The binder covers a mostly helical surface of a HepT-like domain-containing protein from a Poribacteria bacterium, where hydrophobic side chains lie among charged and polar ones. The binder itself is an 89-residue miniprotein.

Target: MNRKRLTQRINDELDKIDGILERIQRGLDNIDVLPVAAREFIENTIATDLADVYRGIENIFLRIAREVDRHVPTGSRWHKNLLAQMTEKRPERLPVISERTSTQLEELLDFRHKVNNIYGKELRYEKTIPHAKLIDSLFANVSKDLNTFTDSLEKREEDA

Starting binder: MLERVKKMLEEVKKNLEKYTKEELEELLAELIELNRINVKAKPSFGRRVDAVEYNMSPEMKKEDRDLAEETEVLFDIHTLLMAQLSKLS

The predicted pose of the binder on its target:
Amino acid sequence: MNRKRLTQRINDELDKIDGILERIQRGLDNIDVLPVAAREFIENTIATDLADVYRGIENIFLRIAREVDRHVPTGSRWHKNLLAQMTEKRPERLPVISERTSTQLEELLDFRHKVNNIYGKELRYEKTIPHAKLIDSLFANVSKDLNTFTDSLEKREEDA
Amino acid sequence: MLERVKKMLEEVKKNLEKYTKEELEELLAELIELNRINVKAKPSFGRRVDAVEYNMSPEMKKEDRDLAEETEVLFDIHTLLMAQLSKLS
């Protein structure tokens, strides 16, 4: 396993997610100046951007599961099993994220699942903006945990 | 669809100050429908929600990039239309 390549791939994905967060913030800034009837476009875009943030984070976890753990969850519950796997201490690595970060991510995963199933959009409007207002804080927690994790991997390689 | 929305953006930029309020509202309705199509095509929906980057072909990765660029273009058009509508009210 090339730990520098893994760290670079993680950082590349985090940068892509930062771009999505910037659009979410622009949407939040714009929605306050619109009539309520005109907000559908912005809210729908924010909802899918939030889902895409989760997908970007999930891609990082899948890469760690494949390249470090050599075990990728499968089956109908694989999304939640992957989150649980990222909180476990394993022989080859420390936990990737804290339990608190995992709980926050599960709430976003549940939101993504609902967005994926929405075709009427009314229920998502109520929950979309609250999730959007918290996403920067959640992503900061994820980024901090991932940086700690990648530092731990590079330190293990140096000690070997 | 990426080429369609890019062409729309250029036409909107060229003609923005000339549109009537009615024309702006018609463009906004069209934009909402284009956005719904874009949303439904995204990896966060349907059968692609389980697609992971390391299993994606170069063609699938290009489709993801195109869908992401479509989102940004649609957002830019929306911003222009709403700013102009605000001037007319």
């Amino acid at each position: 396993m090339n730990r520098k390549r893994l760290t670079q791939r993680i950082n590349d994905e985090l940068d892509k997610i930062d771009g999505i967060l910037e659009r979410i913030q622009r949407g939040l800034d714009n929605i306050d100046v619109l009539p309520v009837a005109a907000r559908e476009f912005i809210e729908n875009t924010i909802a899918t951007d939030l889902a895409d943030v989760y997908r970007g984070i999930e891609n990082i976890f899948l890469r760690i599961a494949r390249e470090v753990d050599r075990h990728v969850p499968t089956g109908s519950r694989w999304h939640k099993n992957l989150l649980a796997q990222m909180t476990e201490k394993r022989p080859e690595r420390l936990p990737v994220i804290s339990e608190r970060t995992s709980t926050q991510l599960e709430e976003l995963l549940d939101f993504r699942h609902k967005v994926n199933n929405i075709y009427g959009k009314e229920l998502r409007y109520e929950k979309t903006i609250p999730h959007a207002k918290l996403i920067d804080s959640l992503f900061a927690n994820v980024s901090k945990d991932l940086n700690t994790f990648t530092d731990s991997l590079e330190k293990r390689e140096e000690d070997a | 669809m990426l080429e369609r929305v890019k062409k729309m953006l250029e036409e909107v930029k060229k003609n923005l100050e000339k549109y009537t309020k009615e024309e702006l509202e018609e463009l906004l309705a069209e934009l909402i429908e284009l956005n719904r199509i874009n949303v439904k095509a995204k990896p966060s929906f349907g059968r692609r929600v389980d697609a992971v980057e390391y299993n994606m072909s170069p063609e699938m990765k290009k489709e993801d990039r195109d869908l992401a660029e479509e989102t940004e273009v649609l957002f830019d058009i929306h911003t222009l239309l709403m700013a102009q509508l605000s001037k007319l009210s």

Every structure and every rise or fall in binding described here comes from computation, with no measurement to confirm it. Replacements are always in the binder, and each variant is built on and compared with the incumbent, the best design up to that point.

What does Glu53→Asn do to a loop residue that forms a salt bridge with target Arg63 but also lies near the like-charged target Glu13?

Prediction: Computed binding goes down. Asn53 only grazes target Asn59, which suggests that the salt bridge is worth more than relief from the repulsion.

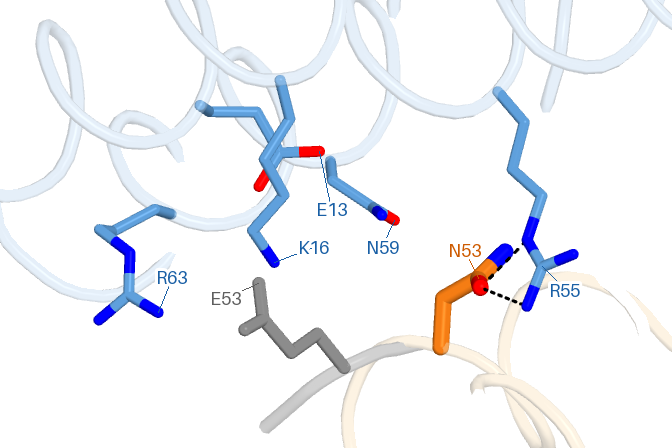
Glu53→Asn near target Glu13, Asn59 and Arg63, with the old side chain gray, the new one orange and target residues blue. Only one of the repeated predictions is pictured each time, with dashes for its possible hydrogen bonds; only those that persist from model to model count as bonds in the text.

How does Arg36→Asp fare in the binder's second helix, where the arginine just brushes target Glu40, Tyr119 and Lys121?

Prediction: The replacement is predicted to be about neutral and is not kept. Asp36 makes no lasting contact, and the arginine seems to contribute little at this stage.

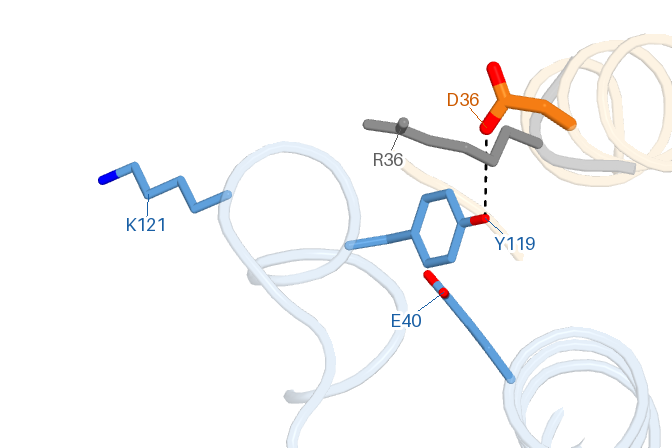
Arg36→Asp with target Glu40, Tyr119 and Lys121.

What follows from Glu72→Ile, in the third helix, where the glutamate pairs with target Arg23 and Arg26?

Prediction: The modelled interface deteriorates sharply, and the binder cannot be placed reliably. Isoleucine offers nothing to balance the arginines' charge, a likely cause.

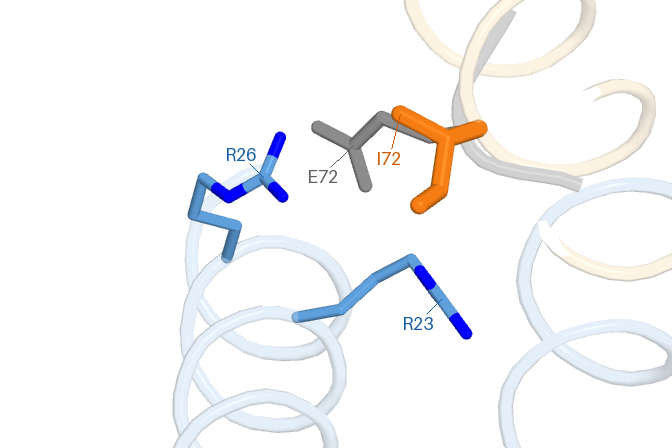
Glu72→Ile, laid onto the earlier pose, with target Arg23 and Arg26.

What about Leu74→His + Phe75→Arg? The leucine rests on target Phe41, and the phenylalanine lies against target Arg23, Arg26, Gly27 and Ile42.

Prediction: This variant comes out far behind, with no dependable binding position. Hydrophobic surface is lost and a positive charge is added near arginines; either could be responsible.

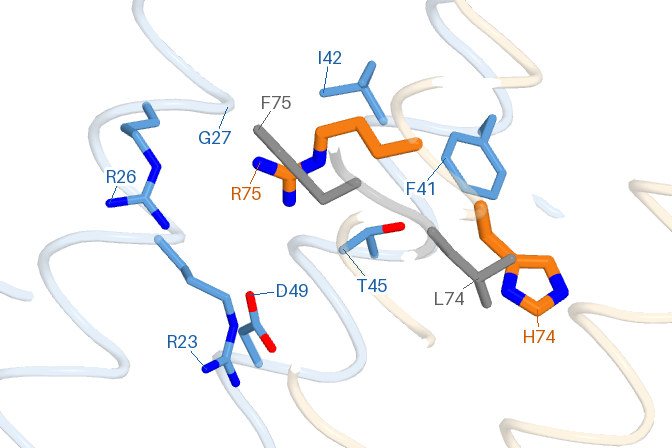
Leu74→His + Phe75→Arg with target Arg23, Arg26, Phe41 and Ile42.

Where does Gly46→Asn + Val52→Thr lead? In the second helix, the glycine skims target Asn116 and the valine contacts target Leu62.

Prediction: Computed binding goes up, and both replacements enter the incumbent. Asn46 still only skims Asn116, while Thr52, similar in shape to valine, keeps Leu62 and adds target Trp78. Binder Lys42 gains target Thr48, and binder Ser44 loses its hydrogen bond to target Asp52. This variant cannot divide the credit.

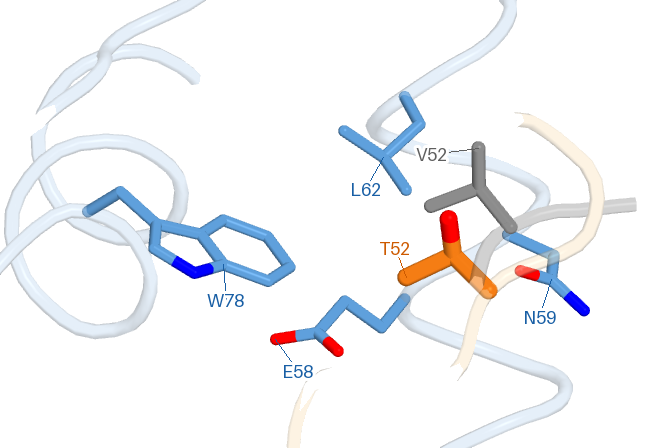
Val52→Thr with target Leu62 and Trp78.

What happens with Leu74→Gln, at the leucine resting on target Phe41?

Prediction: The replacement is predicted to be deleterious. Gln74 still meets Phe41, but a polar amide probably suits the ring less well. Binder Asn35 and Phe75 gain contacts, while Met82 loses target Ala38.

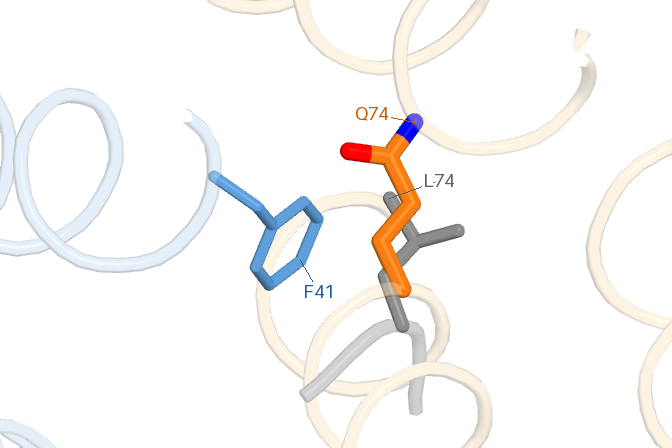
Leu74→Gln with target Phe41.

What is the effect of Thr71→Trp, where a small third-helix residue touches target Arg23?

Prediction: Computed binding goes down steeply. Trp71 lies against target Thr45 and Thr48, while binder Val39 loses Thr48 and Leu74 loses target Phe41. The bulky ring seems to displace its neighbours.

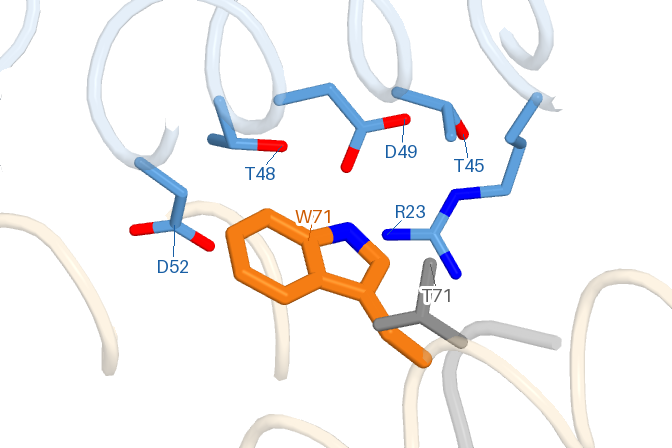
Thr71→Trp with target Arg23, Thr45 and Thr48.

How does Arg36→Tyr compare, now that the incumbent's arginine forms a salt bridge with target Glu40?

Prediction: The variant comes out behind. Tyr36 leans on target Lys121, the salt bridge is gone, and binder Lys42 loses target Thr48. Since aspartate was tolerated earlier, the arginine may matter only once it pairs with Glu40, or the ring may simply fit poorly.

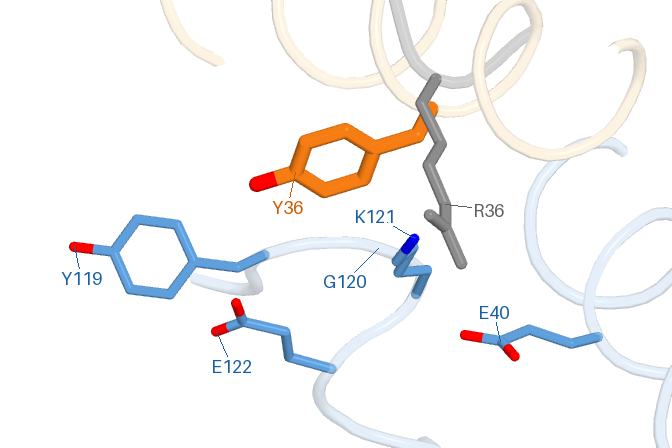
Arg36→Tyr with target Glu40 and Lys121.

What comes of His78→Phe, in the third helix, where the histidine sits against target Phe41 and Ile42?

Prediction: The modelled interface improves, making this the incumbent. Phe78 keeps both contacts and also reaches target Leu34 and Ala38. All four are hydrophobic, so a nonpolar ring plausibly fills the patch better than a polar imidazole.

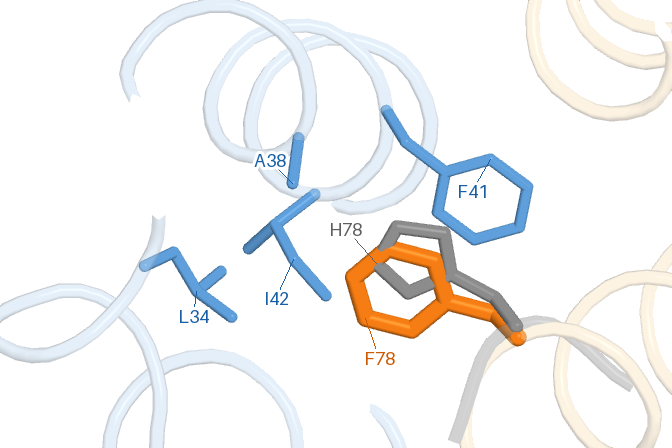
His78→Phe with target Leu34, Ala38, Phe41 and Ile42.

What results from Asp50→Leu + Glu72→Tyr? The aspartate hydrogen-bonds to target Trp78 and His79, and the glutamate pairs with target Arg23 and Arg26.

Prediction: The modelled interface deteriorates severely, leaving the binder's placement uncertain. Losing the charge at position 72 could be enough, as with isoleucine, so the cost of Leu50 is unknown.

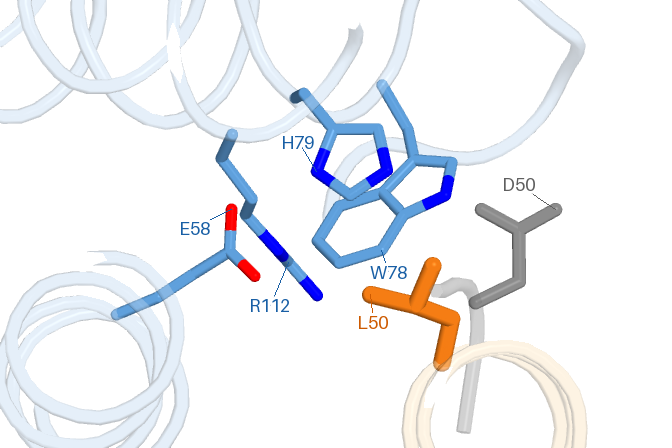
Asp50→Leu with target Trp78, His79 and Arg112.

Does Asp76→Asn matter, at a third-helix residue that only grazes target Arg26?

Prediction: It is predicted to be beneficial and joins the incumbent. Asn76 touches Arg26 just as lightly, while the distant binder Arg47 gains a hydrogen bond to the backbone of target Asn116. The local contacts do not explain the gain.

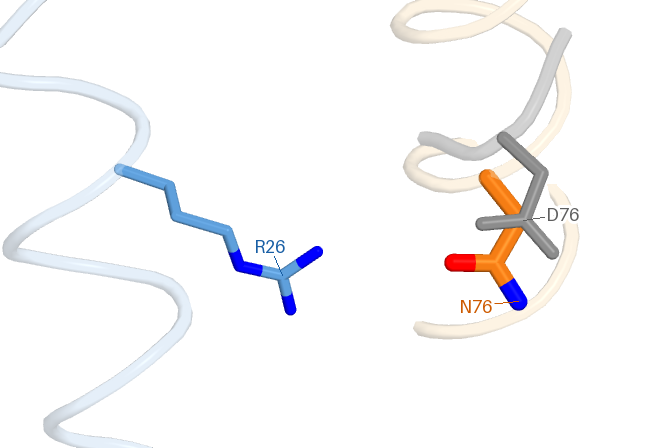
Asp76→Asn with target Arg26.

How does Asn35→Gln + Phe75→Trp turn out? The asparagine touches target Phe41 and hydrogen-bonds to target Thr45; the phenylalanine meets target Arg23, Arg26 and Ile42.

Prediction: Computed binding goes down. Gln35 adds hydrogen bonds to target Asn44 and the Phe41 backbone, and Trp75 trades Arg26 for Phe41 and Thr45. Binder Val39 loses Asn44. The larger side chains may crowd this region, though neither can be singled out here.

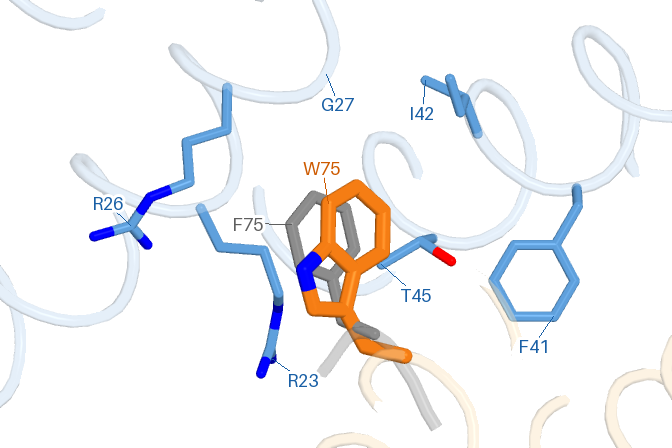
Phe75→Trp with target Arg23, Arg26, Phe41, Ile42 and Thr45.

And Asn35→Gln + Ser57→Trp, which joins the same replacement beside target Phe41 and Thr45 to one at a loop serine with no stable target contact?

Prediction: The variant comes out far behind, and the binder shifts on the target. Gln35 makes the same bonds as before, while Trp57 finds no lasting partner. Binder Val39, Lys42 and Pro43 lose contacts, so the shift may cost more than the new bonds supply.

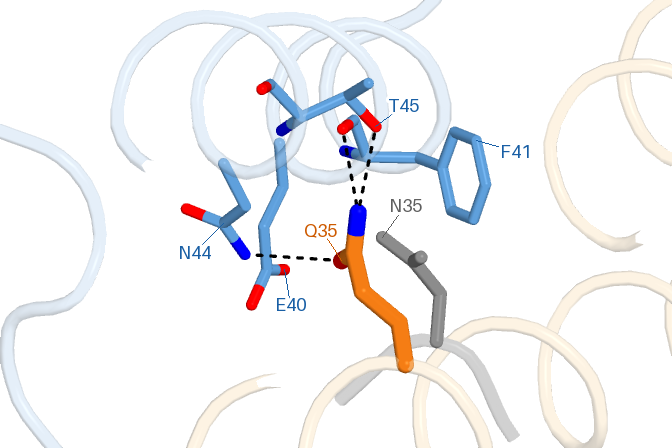
Asn35→Gln with target Phe41, Asn44 and Thr45.

What does Ser57→Trp + Glu72→Asp bring, replacing the unengaged serine and shortening the acid paired with target Arg23?

Prediction: Computed binding goes down markedly. Asp72 keeps the salt bridge, and Trp57 lies against target Arg9, Asn59, Ile60 and Arg63. However, binder Asp50 loses its hydrogen bond to target His79, and binder Asp64 its salt bridge to target Arg55. Those losses may outweigh the new packing.

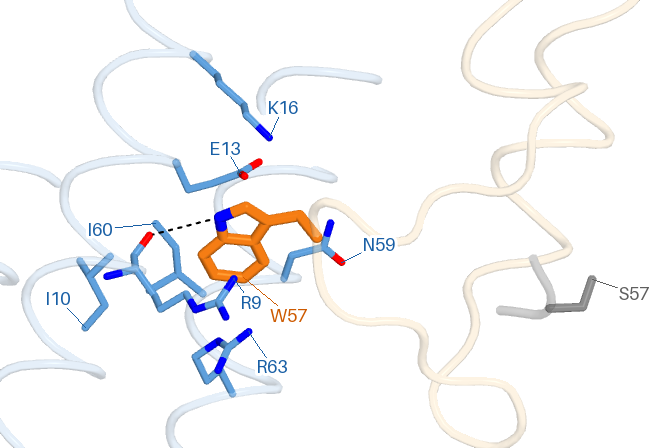
Ser57→Trp, with the old binder laid onto the new pose, near target Arg9, Asn59, Ile60 and Arg63.

What if Asn46→Gly restores the original residue, where asparagine lightly touches target Asp52, Arg55, Arg112 and Asn116?

Prediction: The modelled interface deteriorates. The Gly46 backbone hydrogen-bonds to Asn116, but binder Pro43 and Arg47 lose their contacts with it. Asn46 thus helps in this setting, perhaps by steadying the helix more than flexible glycine does.

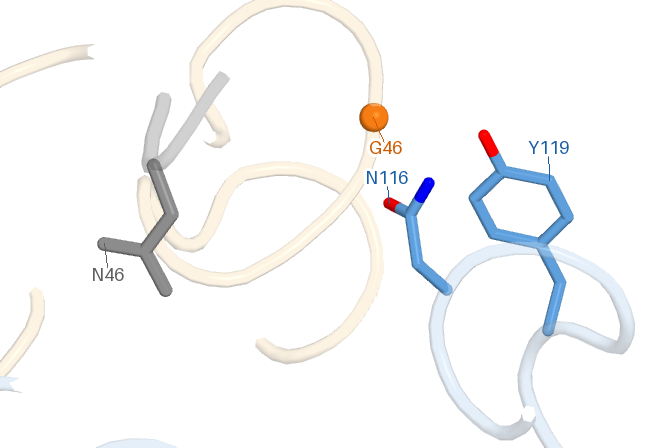
Asn46→Gly, with the old binder laid onto the new pose, near target Asn116 and Tyr119.

What does Phe75→Trp do alone, at the ring lying against target Arg23, Arg26 and Ile42?

Prediction: It is predicted to be deleterious. Trp75 keeps those partners and adds target Gly27 and Phe41, but binder Arg47 loses its bond to the target Asn116 backbone. The larger ring may subtly alter how the binder sits.

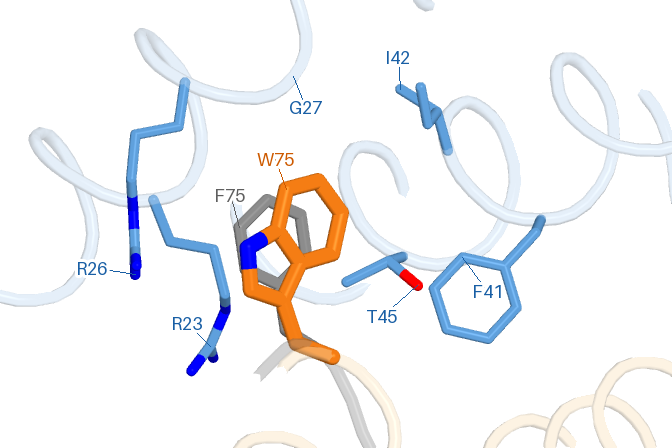
Phe75→Trp with target Arg23, Arg26, Gly27, Phe41 and Ile42.

How does Ser57→Trp + Phe75→Trp behave, combining the unengaged loop position with the ring beside target Arg23, Arg26 and Ile42?

Prediction: The variant falls far behind, and the binder moves. Trp75 has the same partners as when introduced alone, while Trp57 merely brushes target Arg55. Binder Pro43 loses target Asn116, and Asp50 loses target His79. The drop exceeds that of Trp75 alone, which implicates Trp57, present in every variant that altered this loop serine.

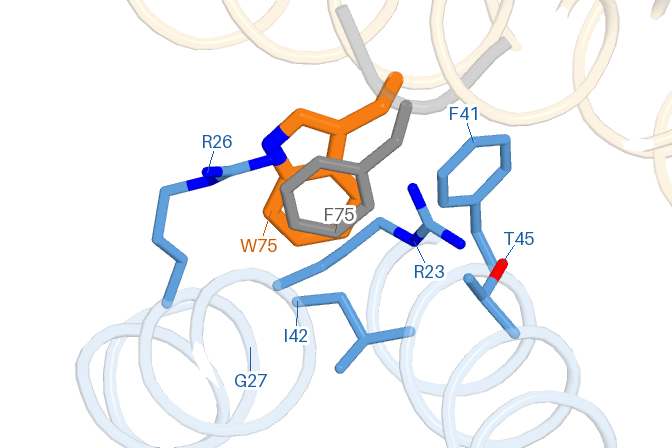
Phe75→Trp, in the variant also carrying Ser57→Trp, with target Arg23, Arg26, Phe41 and Ile42.

The best design overall carries Gly46→Asn + Val52→Thr + Asp76→Asn + His78→Phe. It comes out far ahead of the start in the prediction, with a confidently modelled interface.

Final binder: MLERVKKMLEEVKKNLEKYTKEELEELLAELIELNRINVKAKPSFNRRVDATEYNMSPEMKKEDRDLAEETEVLFNIFTLLMAQLSKLS

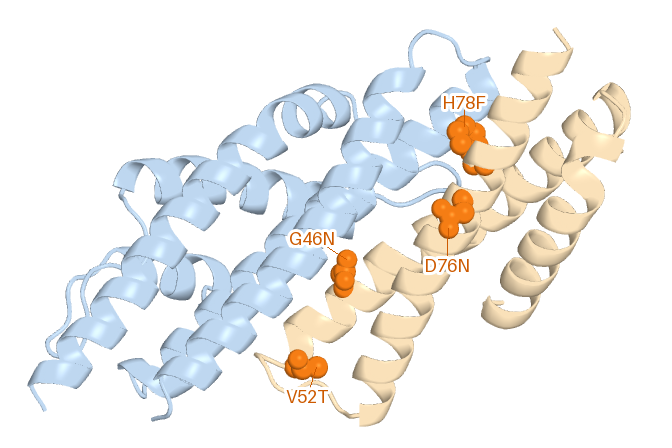
The final complex, with the target pale blue, the binder pale orange and side chains that differ from the start as orange spheres.

What, then, does this target want? The predictions favor nonpolar cover for target Leu34, Ala38, Phe41 and Ile42, supplied by binder Phe78 with Leu31, Leu74 and Met82 around it. Beside target Arg23 and Arg26, they favor phenylalanine at binder position 75 and an acid at 72. They also favor keeping Glu53 and Arg36, and using asparagine at 46 and 76.

Other contacts hold the final model together but are not tested singly. Binder Asn35 bonds to target Thr45, Lys42 to target Asp52, Asp50 to target His79 and Arg112, and Asp64 to target Arg55, while binder Tyr54 nestles against target Leu62, Val72, Pro73 and Trp78.

The predictions argue against polar residues at binder position 74, uncharged ones at 72, and tryptophan at 57, 71 or 75. Extra contacts from a bulky side chain repeatedly come with losses elsewhere and weaker computed binding.